Student: What chemical problem does this site on the retroviral-like aspartic protease from Bacteroidales pose for a nanobody?

Tutor: It mixes greasy side chains with charged and polar groups across helices, strands and loops. A binder has to cover the nonpolar patches while giving hydrogen-bond partners to the polar atoms it takes out of water. Every structure and every change in binding discussed here is computed, not measured.

Student: The target sequence is MEYPIHHTISKVGLPLIVTSDSPKLCFLVDTGATHNLLFSFVYEHLKDSFTAYREKNFVMGIDGEKKETMQIETELSFGGQNSSALFSVIDSDRAVAQIQSETGIQIHGILGIPFLIDNKWILDFSNLKIKSA

The starting nanobody is QVQLQESGGGLVQAGGSLRLSCAASGTDVSISFMGWYRQAPGKEREFVATITPGGGTNYADSVKGRFTISRDNAKNTVYLQMNSLKPEDTAVYYCAVLEIDFDDPIKNEFYWGQGTQVTVSS

Co-folded model of the target and the binder:
């Protein structure tokens, strides 16, 4: 799989990737994220499409307090290849919400380090692409 | 068709209050991202406040603690309560909606109202 990111880099300064199949989900690829995150409005709109885990997940809040969050698992398709991903469901953070408010680009979640490692993705900023085997 | 009609603008003295209303049709405010933006003469349009489908709110730093965004889902209407108004709040205020989009999220665009003038005299 190769996915060009030059459009999103030039428009918002961030690497965004969109799933191949409907529903089209736009993810920020974030090497600073230790969890995959799905925004709550996406979960609420599409929850019948997800496998919900009942195990609790804790995410560190901005105030330094652990927040209990729901986890869900779903399959994502990129370039015709399916990948399973485990997400913590959270409200969007202020920075992502502000980008959406300024540009109209709708970001549905964040693919973090766990996804990148599990799927062996290469972030090629020299050629402005995301690659996998 | 999405249509947004703002109302409630006007002339007010500094320290006063106004409530703006945005009546929406052709979209459902309860499942959309609703926002208020403003544009002063000679300046670019700037973000003021937004409310998410889940009810989360965000504000520009310049209005935090003074402005409150809210919605009434039964009336399909969004409000901006503006307190402790300052002359620098003088602008045309626009309501905007961004609908949830699972078809083309990168090319999604705002729908805009026509705007309502707020003038704060010193």
């Amino acid at each position: 799989m190769e996915y060009p990111i030059h459009h999103t880099i030039s428009k918002v300064g961030l690497p965004l990737i969109v799933t191949s199949d409907s529903p089209k989900l736009c993810f920020l690829v974030d090497t600073g994220a230790t969890h995959n995150l799905l925004f709550s409005f996406v979960y609420e709109h599409l929850k019948d499409s997800f496998t919900a885990y009942r195990e609790k997940n804790f995410v560190m809040g901005i105030d330094g307090e652990k927040k209990e969050t729901m986890q869900i698992e779903t399959e994502l398709s990129f370039g015709g290849q399916n990948s399973s991903a485990l997400f913590s469901v959270i409200d969007s953070d202020r920075a992502v919400a502000q980008i959406q408010s300024e540009t109209g680009i709708q970001i549905h979640g964040i693919l973090g380090i766990p996804f990148l490692i599990d799927n062996k993705w290469i972030l090629d900023f020299s050629n402005l692409k995301i690659k996998s085997a | 068709q999405v249509q947004l009609q703002e109302s409630g603008g006007g002339l007010v003295q500094a320290g006063g209050s106004l409530r703006l209303s945005c009546a929406a049709s052709g979209t459902d405010v309860s499942i959309s991202f609703m926002g208020w933006y403003r544009q002063a003469p000679g300046k670019e349009r700037e973000f003021v406040a937004t409310i998410t489908p889940g009810g989360g709110t965000n504000y520009a730093d310049s209005v935090k603690g003074r402005f409150t965004i809210s919605r009434d889902n039964a009336k399909n209407t969004v409000y901006l309560q503006m307190n402790s108004l300052k002359p620098e709040d003088t602008a045309v205020y626009y309501c905007a909606v961004l609908e949830i989009d699972f078809d083309d999220p990168i090319k999604n665009e705002f729908y805009w109202g026509q705007g309502t003038q707020v003038t704060v005299s010193s």

Numbering runs sequentially along each chain, with no antibody scheme. Call the best design so far the incumbent. For the first round, tell me whether T50->I + E99->Q affects how the nanobody binds the target.

Tutor: It seems to: predicted binding weakens sharply. In the starting binder, T50 in CDR2 only grazes target S101, while E99 in CDR3 hydrogen-bonds through its backbone to target Q106. The variant has no reliable placement, and the mutations' effects can't be separated. Neither is kept.

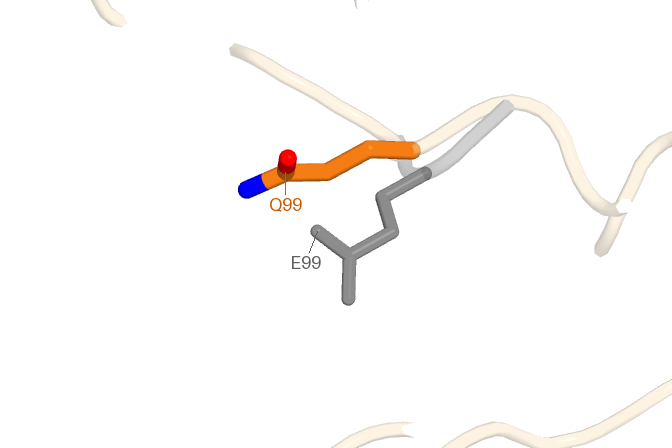
Binder mutation E99->Q is shown with the old side chain gray and the new one orange; target residues are blue in close-ups, though none is near enough to appear here. These views use one predicted model apiece and draw its polar contacts as dashes; the discussion ignores those that don't recur across predictions.

Student: Is binding to the target worse or better with D101->K?

Tutor: Much worse, by prediction, so the incumbent stays. Binder D101 in CDR3 makes backbone hydrogen bonds to target Q106 and H108. Lysine has the same backbone, yet no convincing complex emerges. Its length or reversed charge may disturb the loop.

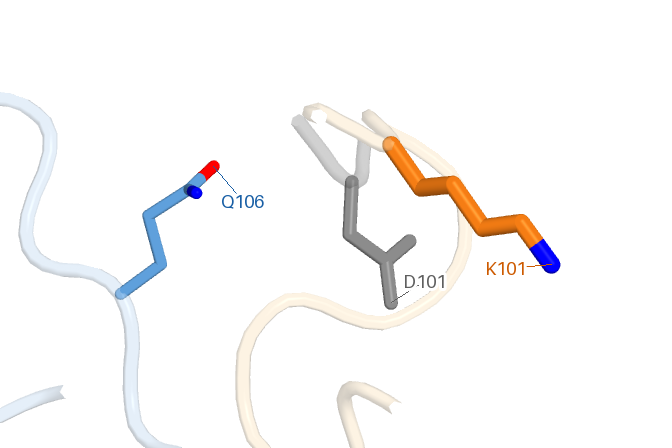
Binder mutation D101->K is shown beside target Q106.

Student: Can you tell me whether F102->Y damages the interface?

Tutor: Yes, binding likely suffers badly. Binder F102 in CDR3 nestles among target P23, L25, H45, L46 and H108, with a backbone-to-backbone hydrogen bond to K24. Tyrosine adds only a hydroxyl, but this largely nonpolar pocket may offer it neither room nor a partner. The variant can't be placed with confidence, and phenylalanine stays.

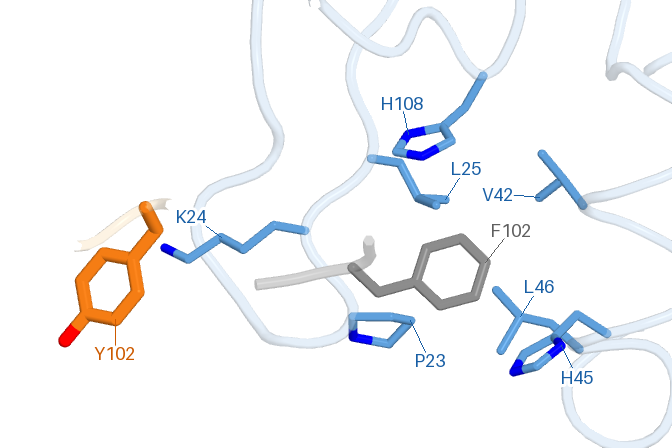
Binder mutation F102->Y is overlaid on the incumbent's pose among target P23, K24, L25, V42, H45, L46 and H108.

Student: Assuming the F102->L variant were built, would it beat the incumbent?

Tutor: Probably not; it is expected to fall far short. No dependable pose shows leucine taking over the ring's contacts. Since tyrosine also fails, the pocket seems to favor a flat, nonpolar ring, and greasiness alone is not enough.

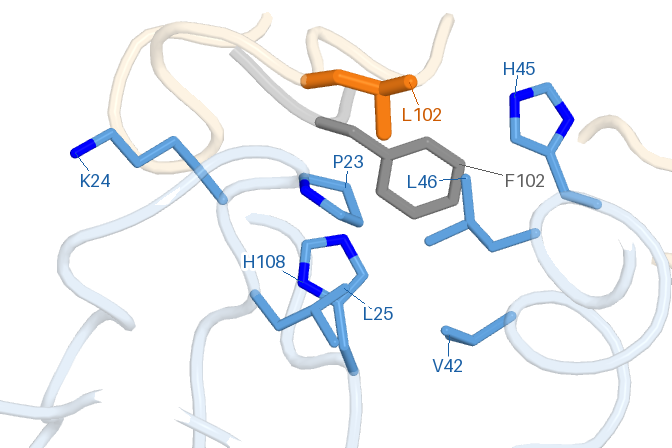
Binder mutation F102->L is shown among target P23, K24, L25, V42, H45, L46 and H108.

Student: Does D101->Y make the binder stickier?

Tutor: No, it is predicted to be far less sticky, and it is dropped. With the pose uncertain, the backbone bonds to target Q106 and H108 can't be confirmed. Tyrosine is neutral, so lysine's positive charge can't be the common cause. Bulk might be.

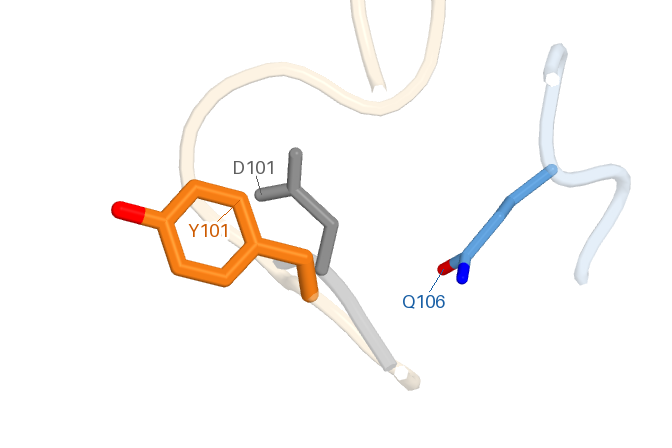
Binder mutation D101->Y is shown beside target Q106.

Student: Tell me whether F33->S + F102->M affects binding.

Tutor: It seems to: modelled binding weakens greatly, and the incumbent stands. Binder F33 in CDR1 rests against target F41 and Q100, while binder F102 fills its pocket. Small, polar serine and flexible methionine plausibly cover less of those surfaces, but there is no trustworthy pose, and neither mutation can be blamed alone.

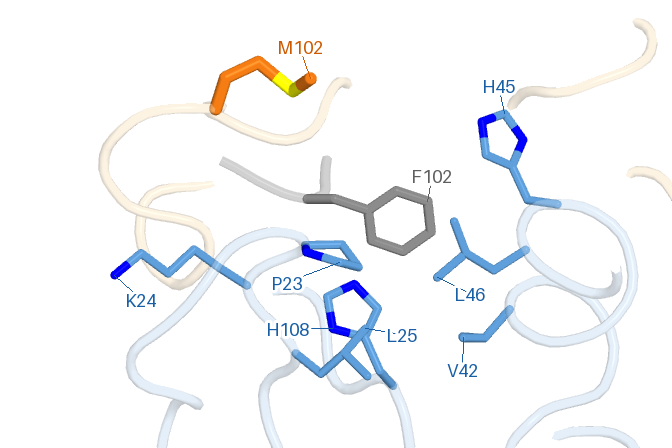
Binder mutation F102->M is overlaid on the incumbent's pose among target P23, K24, L25, V42, H45, L46 and H108.

Student: Is binding worse or better with D101->I?

Tutor: Far worse in the prediction, so aspartate stays. Again no clear complex shows the bonds to target Q106 and H108. Isoleucine branches next to the backbone, which may hinder the loop shape those bonds need.

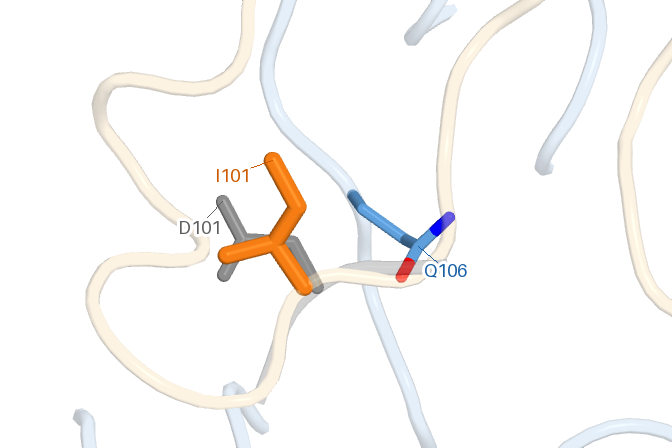
Binder mutation D101->I is shown beside target Q106.

Student: Can you tell me whether I106->L damages the interface?

Tutor: No, binding likely holds about level. Binder I106 in CDR3 lightly brushes target H7, K11, V18, C26 and I105. Leucine settles against V18, and binder N108 gains contact with target G104. These shifts bring no clear advantage, so the incumbent is unchanged.

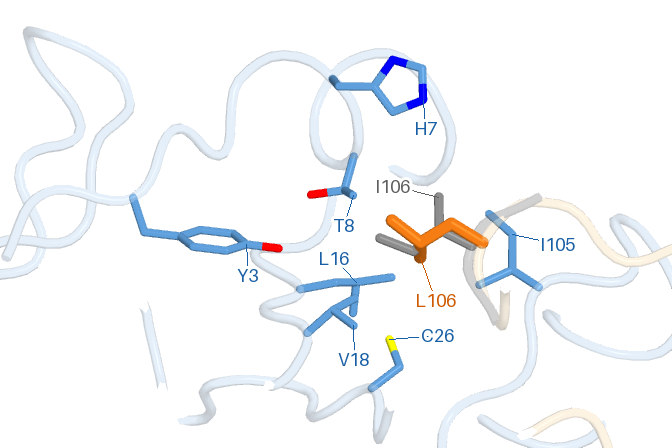
Binder mutation I106->L is shown among target Y3, H7, T8, L16, V18, C26 and I105.

Student: If P53->D + L98->I were built, would it beat the incumbent?

Tutor: Probably not; it is predicted to fall well short, a large loss. Binder P53 in CDR2 lies against target F41. Aspartate keeps that contact and adds hydrogen bonds to target S40, S92 and the F41 backbone, but sits near the target's negative D91. In CDR3, binder I98 touches target Q100 and G104 as leucine does. Charge repulsion, lost proline rigidity or altered branching could outweigh the new bonds; this round can't say which. Both mutations are dropped.

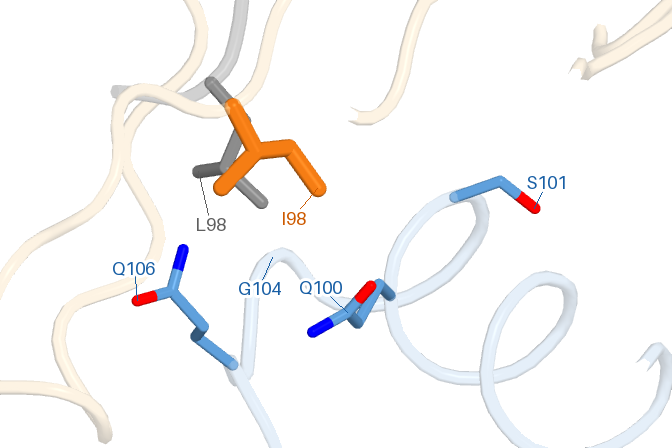
Binder mutation L98->I is shown with target Q100, S101, G104 and Q106.

Student: Does D101->N make the binder stickier?

Tutor: Yes, stickier by prediction, and this becomes the incumbent. The backbone bonds to target Q106 and H108 persist. Binder I106 now reaches target L16, and binder N108 hydrogen-bonds to the backbone of target G104. Asparagine sheds the charge while keeping aspartate's compact, polar shape. Given the losses with lysine, tyrosine and isoleucine, that shape probably supports the loop.

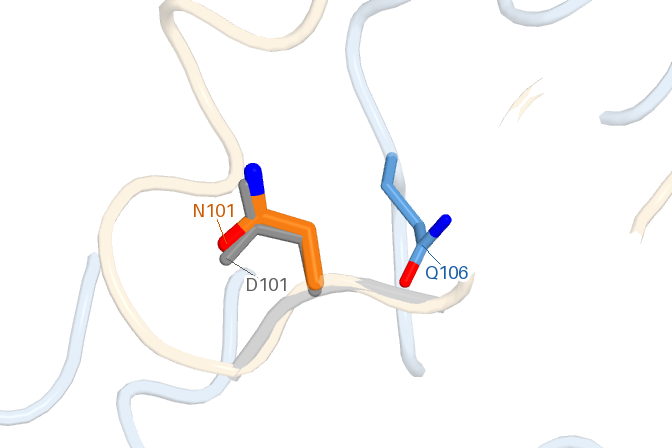
Binder mutation D101->N is shown beside target Q106.

Student: With N101 carried forward, tell me whether L98->F + F110->L affects binding.

Tutor: It seems to: computed binding drops steeply, so neither is kept. In the incumbent's CDR3, L98 and F110 together cover target Q100, S101 and G104. Swapping them preserves composition but leaves no credible pose, suggesting that where the bulk sits matters. Either mutation could be responsible.

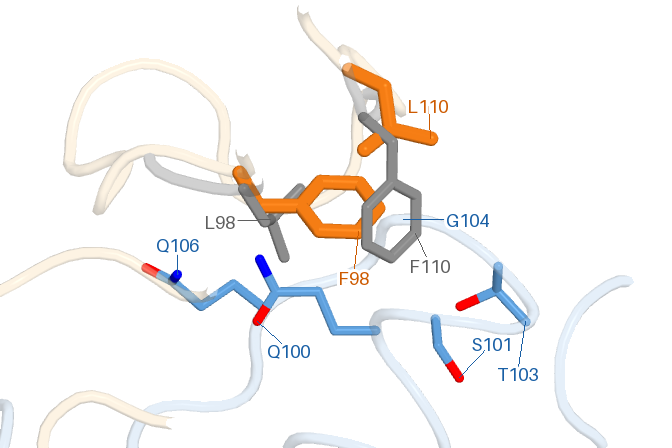
Binder mutations L98->F + F110->L are shown with target Q100, S101, T103, G104 and Q106.

Student: Is binding worse or better with F110->G?

Tutor: Worse, as modelled, and F110 stays. The ring lies on target S101 and G104, whereas glycine makes no lasting contact. Binder L98 also loses its packing on target G104, and binder P105 on target Q106. In exchange, binder I106 meets target I105, binder N108 pairs backbones with target G104, and binder K64 is no longer near the like charge of target R94. Those gains apparently don't repay the lost packing.

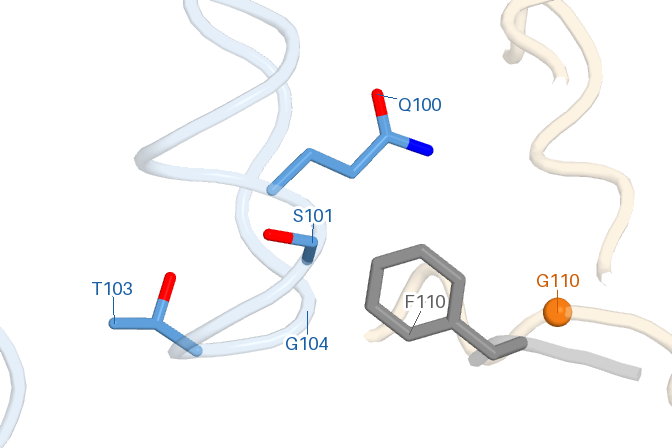
Binder mutation F110->G is shown with target Q100, S101, T103 and G104.

Student: Can you tell me whether F33->L + I106->L damages the interface?

Tutor: Yes, binding likely suffers heavily, and the incumbent remains. Binder L33 only skims target A97 and Q100, losing the ring's contact with F41. Binder L106 keeps target V18 and trades L16 for T8. Binder I31 gains target H45, but the hydrogen bonds from binder N101 to target H108 and binder N108 to target G104 vanish, as does binder P105's packing on target Q106. Since I106->L alone is neutral on the starting design, F33->L is the likelier cause, though the background differs.

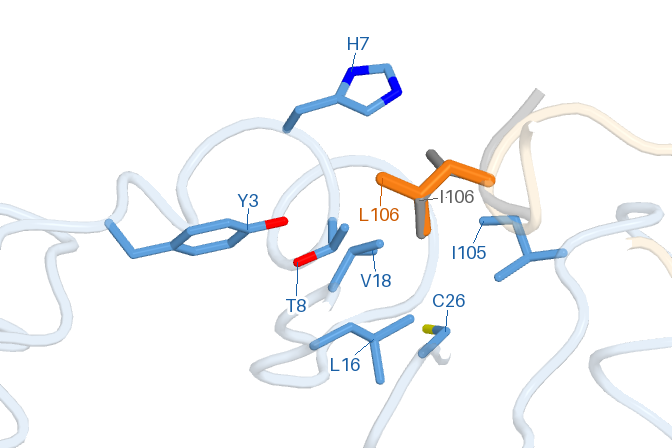
Binder mutation I106->L is shown among target Y3, H7, T8, L16, V18, C26 and I105.

Student: Assuming N58->F were built, would it beat the incumbent?

Tutor: Most likely, yes; predicted binding improves, and it takes over. Binder N58 in CDR2 hardly reaches target R94 and A97. Phenylalanine spreads across target S92, D93, R94 and A97, although binder I106 loses target L16. Even charged residues have nonpolar carbon to pack against, which may explain the gain.

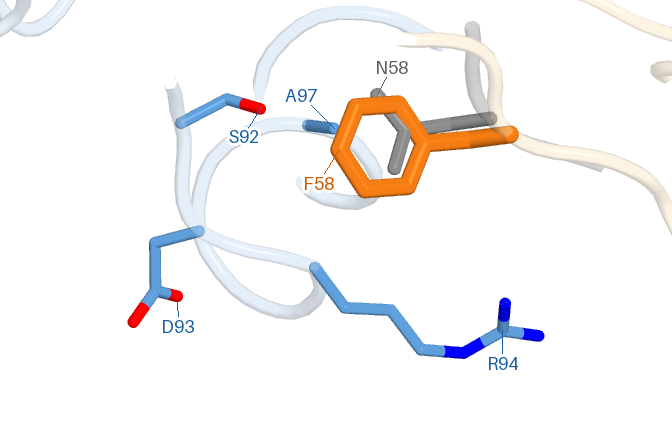
Binder mutation N58->F is shown with target S92, D93, R94 and A97.

Student: Does F58->M + I106->M make that design stickier?

Tutor: Yes, it is expected to be stickier, and both are kept. Binder M58 packs only on target R94, a narrower footprint than the ring's, while binder M106 adds target T8 and I105 to V18. Binder F33 gains target D93, V96 and A97. Meanwhile binder F47 leaves target S101, and target R94 loses a backbone hydrogen bond from binder Y59 and a salt bridge with binder D61. Flexible methionines may let the surfaces settle together, but neither earns the credit alone.

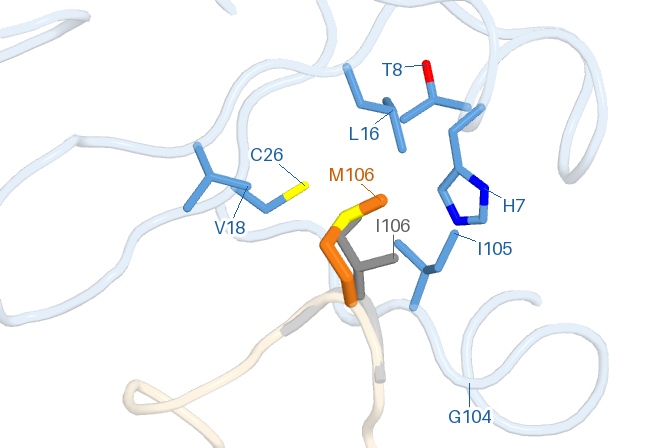
Binder mutation I106->M is shown among target H7, T8, L16, V18, C26, G104 and I105.

Student: Which design is best overall?

Tutor: That one, which is predicted to bind far better than the start, with a confidently modelled interface. Its net mutations are N58->M + D101->N + I106->M, and its sequence is QVQLQESGGGLVQAGGSLRLSCAASGTDVSISFMGWYRQAPGKEREFVATITPGGGTMYADSVKGRFTISRDNAKNTVYLQMNSLKPEDTAVYYCAVLEINFDDPMKNEFYWGQGTQVTVSS

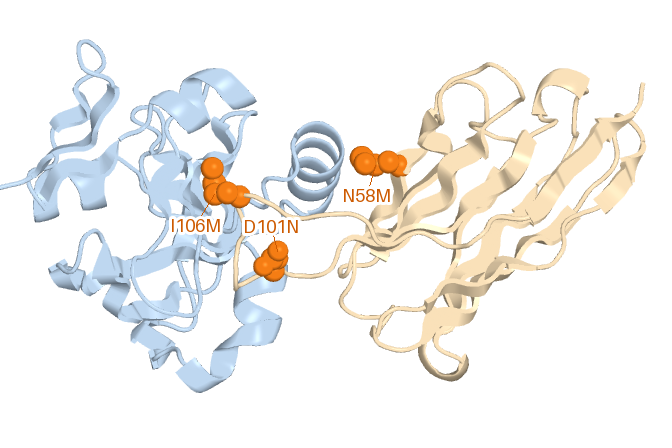
The whole final complex shows the target in pale blue and the binder in pale orange, with side chains that differ from the start as orange spheres.

Student: So what does this target want from a binder?

Tutor: The predictions favor a CDR3 whose backbone hydrogen-bonds to target K24, G104, Q106 and H108. They favor compact, neutral asparagine at binder 101, phenylalanine at 102 in the pocket around target L25 and L46, and binder P105 stays seated on target V18 and C26. Around that core, they favor binder F33 against target F41 and the helix from D93 to Q100, and binder L98 and F110 over target S101. Flexible nonpolar side chains do well together at binder 58 and 106, meeting target R94 and the patch around V18.

They argue against a hydroxyl or a non-aromatic replacement at binder 102, long, bulky or greasy side chains at 101, and removing the ring at 110 or, probably, 33. More tentatively, they disfavor an acid near target D91, even one that adds hydrogen bonds.